# Substitutions in a nanobody against a Neisseriaceae N-acetyltransferase domain

The nanobody covered a surface formed mostly by β-strands, with adjoining loop residues and part of a helix, on an N-acetyltransferase domain-containing protein from Neisseriaceae. All structures and binding outcomes here were computed, and none was measured experimentally.

Target sequence: MSLLTLLRPATVQDCKDIFKVHLHSVQYTCILSYNEHALKVWEGLLNTESYLPTISDPDKALWVAEYKGNIQGFFQIDCQEAQLDALYVHPLFHNLGLGTALLHQAETIAHKSGLSFLKLYASLNSVPFYLLNRYESLGSAVLQLDPSIKIKCELMRKHL

Starting nanobody: QVQLQESGGGLVQAGGSLRLTCALSERISSRYILGWFRQPPGKEREFVASLFLINGKTHYTDSVKGRFTISRDNAENTLYLQMNSLKTEDTAVYYCAARHRYRPDENDWFQYWGQGTQVTVSS

In silico complex, binder last:
Amino acid sequence: MSLLTLLRPATVQDCKDIFKVHLHSVQYTCILSYNEHALKVWEGLLNTESYLPTISDPDKALWVAEYKGNIQGFFQIDCQEAQLDALYVHPLFHNLGLGTALLHQAETIAHKSGLSFLKLYASLNSVPFYLLNRYESLGSAVLQLDPSIKIKCELMRKHL
Amino acid sequence: QVQLQESGGGLVQAGGSLRLTCALSERISSRYILGWFRQPPGKEREFVASLFLINGKTHYTDSVKGRFTISRDNAENTLYLQMNSLKTEDTAVYYCAARHRYRPDENDWFQYWGQGTQVTVSS
């Protein structure tokens, strides 16, 4: 891990920067696996205020990765559901180890919370990343974006 | 396991209003989509309205747009359907329903259903 990288819990002041990482990841990374119309609907589900409940919930965690002083990645976990709800790295900052560092931190938090496993719904483009990190596929799943539009994803799990 | 119970149905004159209530057994997370369906006499159950909890967006079938409003009271853990300008063709058993946004790749629309409440609109 680079000396220029810092992982820390998010604060409410981070929500705008988290939103930018999230939005750009949907726009520019997921297009490799999903059509443009579905991505536009998905983008419309994102908003800056959606992170506030996670930051304040004792059963959840939201952490950011700073690279050279700027937020370029984040994750959200829900320990009550044993679920990694989100993990994204800004598209321009891939291949710097940020994703793996974020994932390992999320697993550490989940383990310390007493969880014996962590599950997630991986976007199709992210499945190889989770396979390399020893997640196993439990089968195909879908995310409903609106009444008529759904996108395929992969339900995955790792024993901690 | 989410449990749902509708109330507020009854007999109403055409042009009138009625508000249906759906009590939820527990606070529902943003992972869920809530909805209302109806089954008119002798017909299949049909979609009426939905509410996406992640962002508050609503969707309506064309025949009820502008007349029906789906809403939620988070403090009371309650889903509503406000039905205005009622027509005789709105006569049906109304069901509230819930589903996860993420689910196995299956054909089912909604996973959890209430028992239904009868709405009858007379001329």

Each variant was built on, and compared with, the best design so far, called the template. Numbering is sequential along each chain, not by an antibody scheme. Residues belong to the nanobody unless assigned to the target.

## Leucine in place of Arg31, tryptophan in place of Tyr102, leucine in place of Pro104

Arg31 in CDR1 formed salt bridges with target Asp78 and Asp85. In CDR3, Tyr102 packed against target Tyr121, Leu143 and Cys153, while Pro104 grazed target Ser140 and Ala141. The variant was predicted to be strongly deleterious and could not be placed reliably. Leucine cannot pair with carboxylates, which may have contributed.

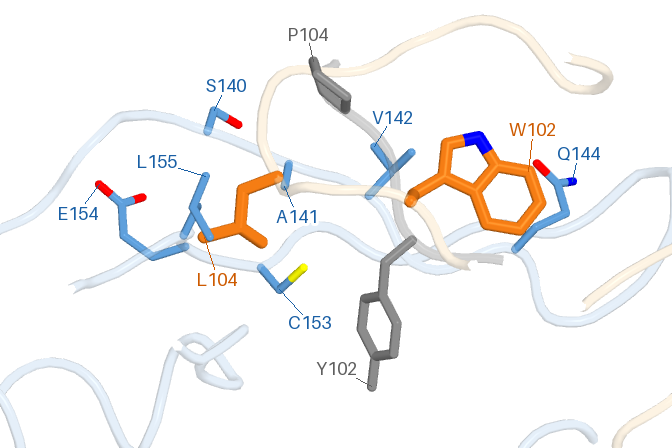
Tryptophan at 102 and leucine at 104, laid onto the template's pose near target Ala141, Val142 and Cys153, with old side chains gray, new ones orange and target residues blue. In every panel, a dashed line is a polar contact in that particular model; a bond that most other predictions lack is treated as absent in the text.

## Methionine in place of Phe52, phenylalanine in place of Ile54, isoleucine in place of Tyr102

In CDR2, Phe52 lay along target Gln144 to Pro147, and Ile54 brushed target Leu45 and Asn47. Tyr102 occupied its largely hydrophobic patch. These substitutions were predicted to be very harmful. No dependable pose emerged, possibly because two well-packed rings were removed together.

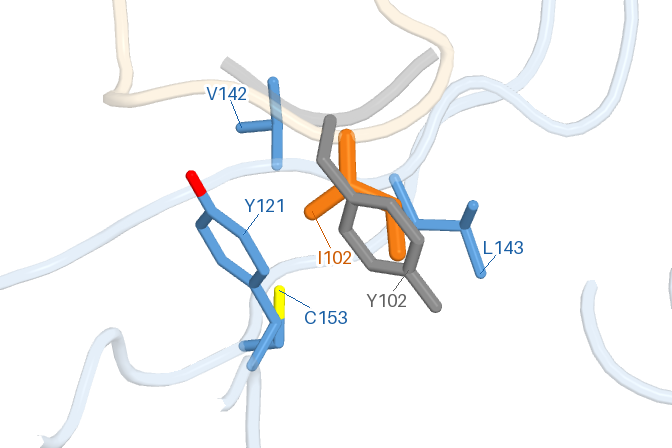
Isoleucine in place of Tyr102, with target Tyr121, Leu143 and Cys153.

## Histidine in place of both Asn55 and Arg103

Asn55 in CDR2 rested on helical target Leu45. Arg103 in CDR3 packed on target Val142 and hydrogen-bonded to it backbone to backbone, but sat near the like charge of target Lys150. The pair was predicted to be beneficial and entered the template. Both histidines retained the packing, and His103 kept the backbone bond while adding a hydrogen bond to target Gln144. Lys57 also settled against target Leu45. Relief of charge repulsion plausibly helped, although neither substitution was tested alone.

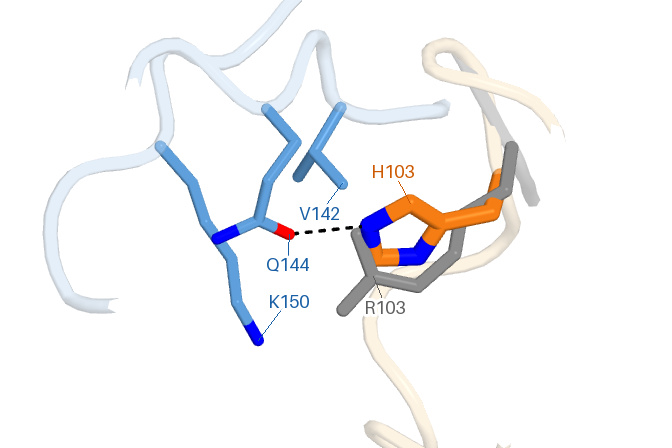
Histidine in place of Arg103, with target Val142, Gln144 and Lys150.

## Tyrosine in place of Arg31, arginine in place of His100, valine in place of Arg101

Arg31 paired with the two target aspartates but lay near target Lys60. In CDR3, His100 had no persistent contact, while Arg101 packed on target Leu143 and bonded backbone to backbone with target Gln144. Predicted to be helpful, all three substitutions were carried forward.

Tyr31 hydrogen-bonded to target Asp78 and Asp85 and packed against both and target Glu81. Arg100 formed a salt bridge with that glutamate, and Val101 preserved the backbone bond. Asp108 lost its salt bridge to target Lys150. Fuller engagement of the acidic patch probably outweighed that loss.

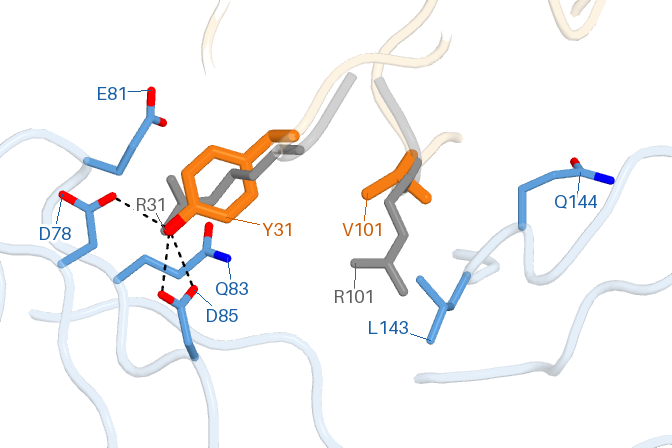
Tyrosine at 31 and valine at 101, with target Asp78, Glu81, Asp85, Leu143 and Gln144.

## Aspartate in place of Tyr31, threonine in place of Asp105

Tyr31 engaged the acidic patch, and Asp105 in CDR3 touched target Val142 and formed a salt bridge with target Lys150. The change was predicted to be highly deleterious. The nanobody shifted, leaving both new residues with only glancing contacts. Likely causes were an acid introduced among acids and the missing salt bridge.

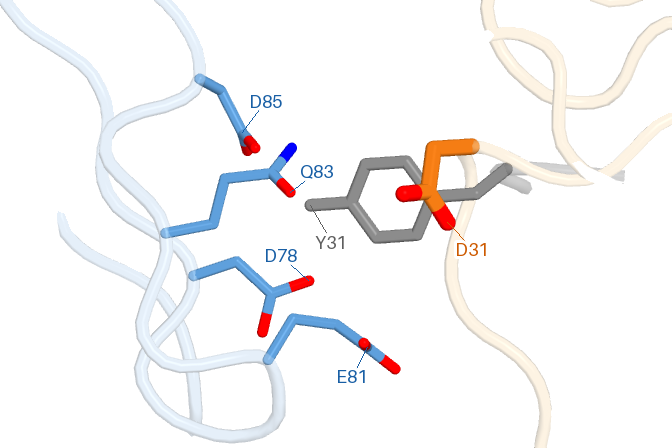
Aspartate in place of Tyr31, with target Asp78, Glu81 and Asp85.

## Glutamine in place of both Tyr31 and Phe52

Tyr31 bonded to both target aspartates, and Phe52 covered target Gln144 to Pro147. Replacing them was predicted to be severely harmful. Gln31 bonded to target Gln83 instead, and Gln52 scarcely reached the target. Flexible amides apparently could not reproduce the rings' packing.

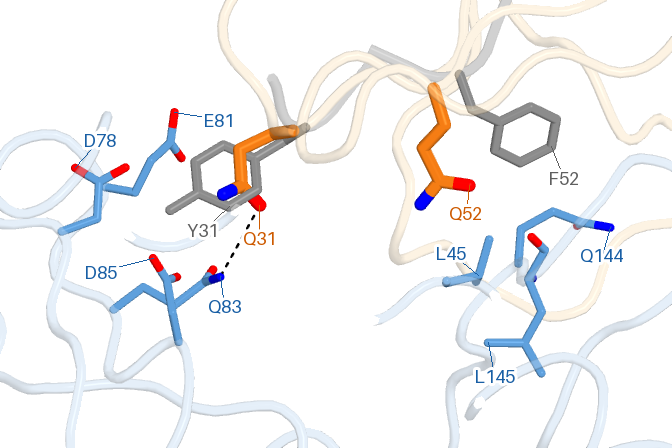
Glutamines at 31 and 52, with target Asp78, Gln83, Asp85, Gln144 and Leu145.

## Alanine in place of Tyr31, aspartate in place of His59, serine in place of Tyr102

The tyrosines occupied the acidic and hydrophobic patches, while His59 in CDR2 packed on target Asp146 and Pro147. This combination was predicted to be strongly deleterious. In a shifted pose, Ala31 had no lasting contact, Asp59 retained only target Pro147, and Ser102 only target Tyr121. The smaller side chains presumably left too much surface uncovered.

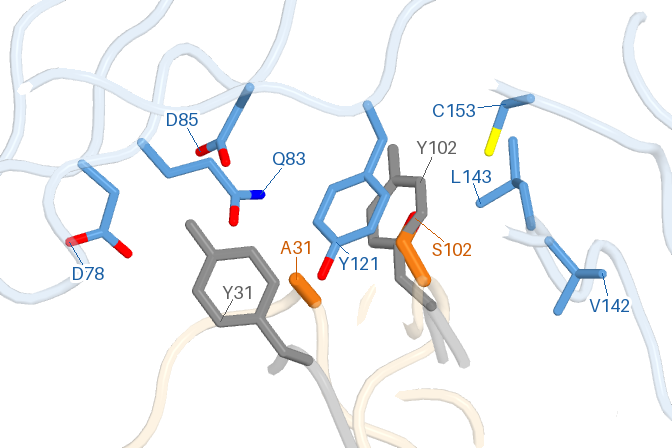
Serine at 102 and alanine at 31, with target Asp78, Asp85, Tyr121 and Leu143.

## Asparagine in place of His55, proline in place of Tyr102, tyrosine in place of His103

His55 touched target Leu45 and bonded to the backbone of target Leu145. Tyr102 lay on its patch, and His103 engaged target Val142 and Gln144. Together the substitutions were predicted to be very harmful. Each new residue kept its predecessor's partners, but the pose moved and Tyr31 lost target Asp78 and Glu81. Proline may have reshaped CDR3, although the local contacts did not explain the result.

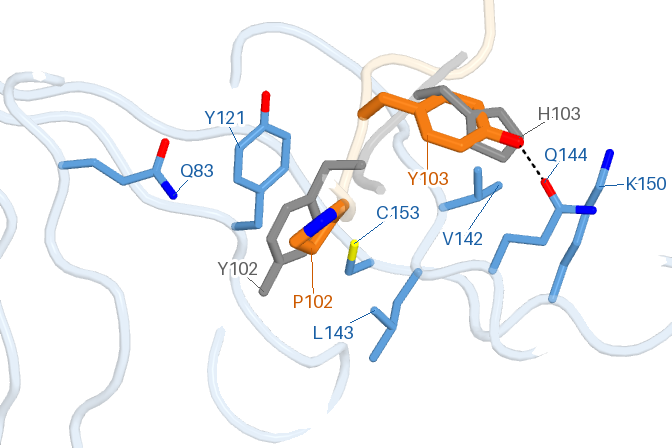
Proline at 102 and tyrosine at 103, with target Tyr121, Val142, Leu143 and Gln144.

## Glutamine in place of Arg99, arginine in place of Val101

Arg99 in CDR3 had no stable contact in this template. Val101 packed on target Leu143 and Gln144 and held the backbone bond to the latter. The variant was predicted to be beneficial and became the template. Gln99 likewise made no stable contact, and the restored Arg101 kept the backbone bond and the packing on target Leu143. Framework Phe47 gained target Pro147, while His55 lost its bond to target Leu145. These contacts offered no clear reason for the gain.

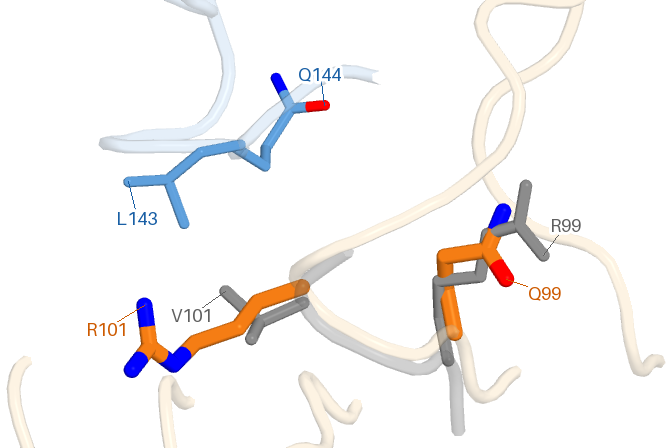
Arginine at 101 and glutamine at 99, with target Leu143 and Gln144.

## Arginine in place of His59, valine in place of Arg100, tyrosine in place of Arg101

His59 contacted target Asp146 and Pro147, Arg100 paired with target Glu81 near target Lys119, and Arg101 lay along target Leu143 and Gln144. The set was predicted to be highly deleterious, and its placement was uncertain. Valine could not have preserved the salt bridge, one possible cause.

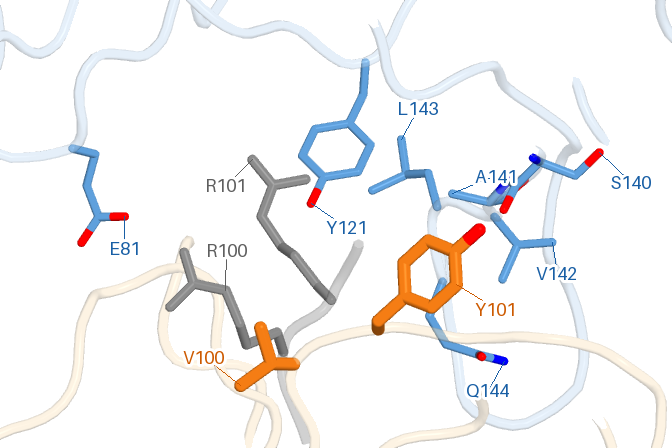
Tyrosine at 101 and valine at 100, laid onto the template's pose near target Glu81, Leu143 and Gln144.

## Tryptophan in place of Tyr31, asparagine in place of Pro104

Tyr31 contacted three target acids, whereas Pro104 only skimmed target Ser140 and Ala141. A strongly harmful effect was predicted. Of those acids, Trp31 kept only target Asp85, and Asn104 remained peripheral. The indole seemingly fitted less well, and losing proline may have loosened the loop.

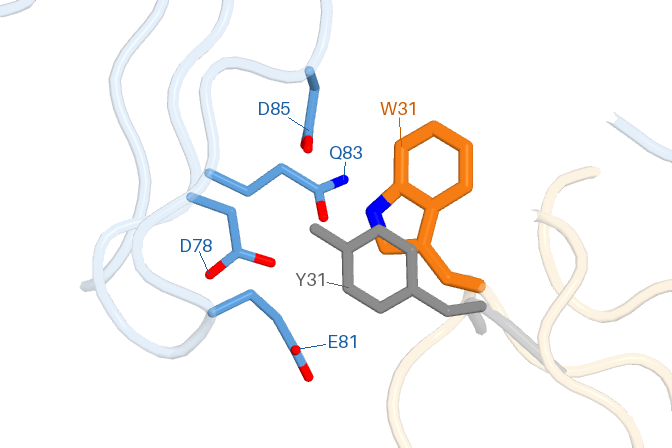
Tryptophan in place of Tyr31, with target Asp78, Glu81 and Asp85.

## Asparagine in place of His55, lysine in place of Arg100

His55 packed on target Leu45, and Arg100 paired with target Glu81. The exchange was predicted to be severely deleterious. Both interactions survived, and Asn55 added a bond to the backbone of target Gly44. However, Tyr31 lost target Glu81 and Lys57 lost target Leu45, suggesting that the original residues supported their neighbors' packing.

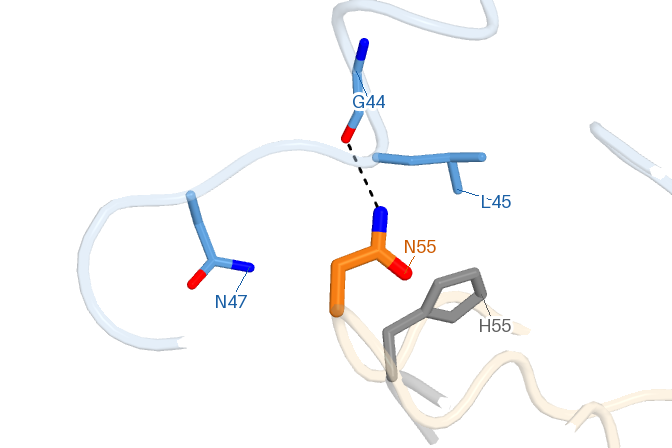
Asparagine in place of His55, with target Gly44, Leu45 and Asn47.

## Phenylalanine in place of Tyr31, tryptophan in place of both Tyr102 and Asp105

Tyr31 bonded to the target aspartates, Tyr102 covered the hydrophobic patch, and Asp105 paired with target Lys150. These substitutions were predicted to be very harmful, with no credible pose. Lost polar partners and added bulk were both plausible causes.

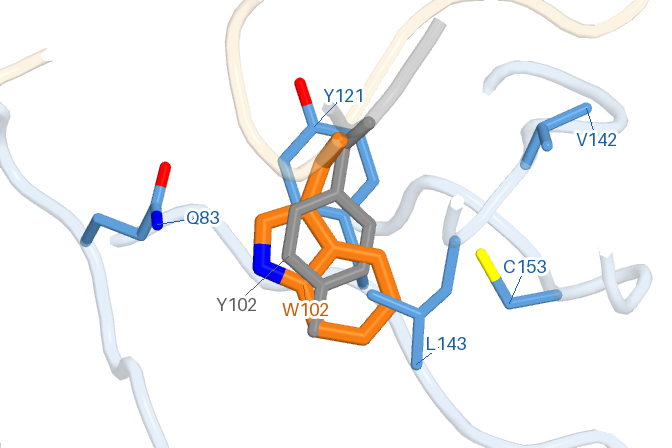
Tryptophan in place of Tyr102, with target Tyr121, Leu143 and Cys153.

## Phenylalanine in place of Tyr31, methionine in place of Phe52, lysine in place of Arg100

Tyr31 and Arg100 shared the acidic patch, and Phe52 lay over target Gln144 to Pro147. The variant was predicted to be strongly deleterious and yielded no trustworthy complex. Although each exchange was conservative, phenylalanine lacks the hydroxyl that probably bonded to the aspartates.

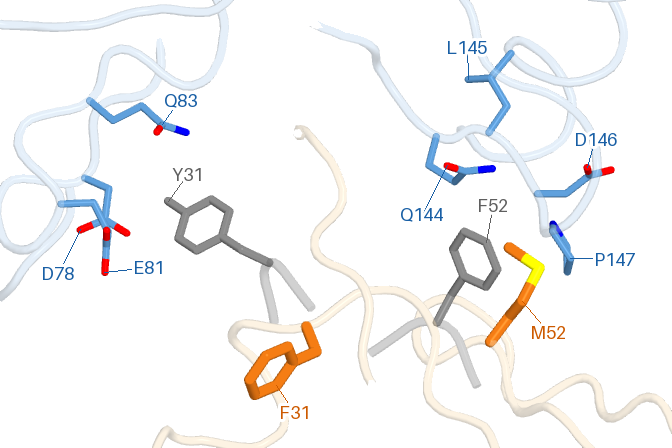
Methionine at 52 and phenylalanine at 31, with target Asp78, Glu81 and Gln144 to Pro147.

## Aspartate in place of Tyr31, tyrosine in place of Arg101

Tyr31 sat among the target's acids, and Arg101 engaged target Leu143 and Gln144. This pair was predicted to be highly harmful. Tyr101 preserved the packing and backbone bond, but Asp31 made no lasting contact. Repulsion and lost packing at the acidic patch were the likelier explanation.

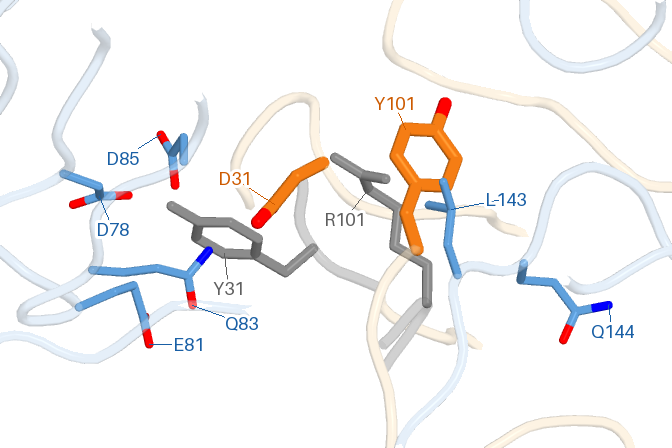
Tyrosine at 101 and aspartate at 31, with target Asp78, Asp85, Leu143 and Gln144.

## The best design and what the target favors

The best design differed from the start by Tyr31, His55, Gln99, Arg100 and His103. It was predicted to bind far better, with a confidently modelled interface.

Final nanobody: QVQLQESGGGLVQAGGSLRLTCALSERISSYYILGWFRQPPGKEREFVASLFLIHGKTHYTDSVKGRFTISRDNAENTLYLQMNSLKTEDTAVYYCAAQRRYHPDENDWFQYWGQGTQVTVSS

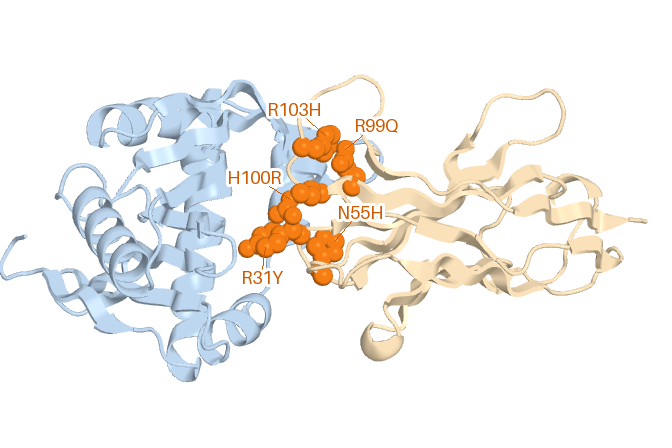
The final complex, with the target pale blue, the nanobody pale orange and the side chains that differ from the start as orange spheres.

Because substitutions always came in groups, individual preferences remain inferences. The predictions favored a CDR3 whose backbone at 101 and 103 paired with target Gln144 and Val142, with tyrosine at 102 on the hydrophobic patch. The acidic patch was best served by tyrosine at 31, offering both a ring and a hydroxyl, and arginine at 100. Phenylalanine at 52 and histidine at 59 covered the stretch ending at target Pro147, and histidine at 55 suited target Leu45. Near target Lys150, the predictions favored histidine over arginine at 103, and aspartate at 105. They argued against an acid at 31, against replacing Tyr31, Phe52 or Tyr102, and against assuming that conservative exchanges are harmless.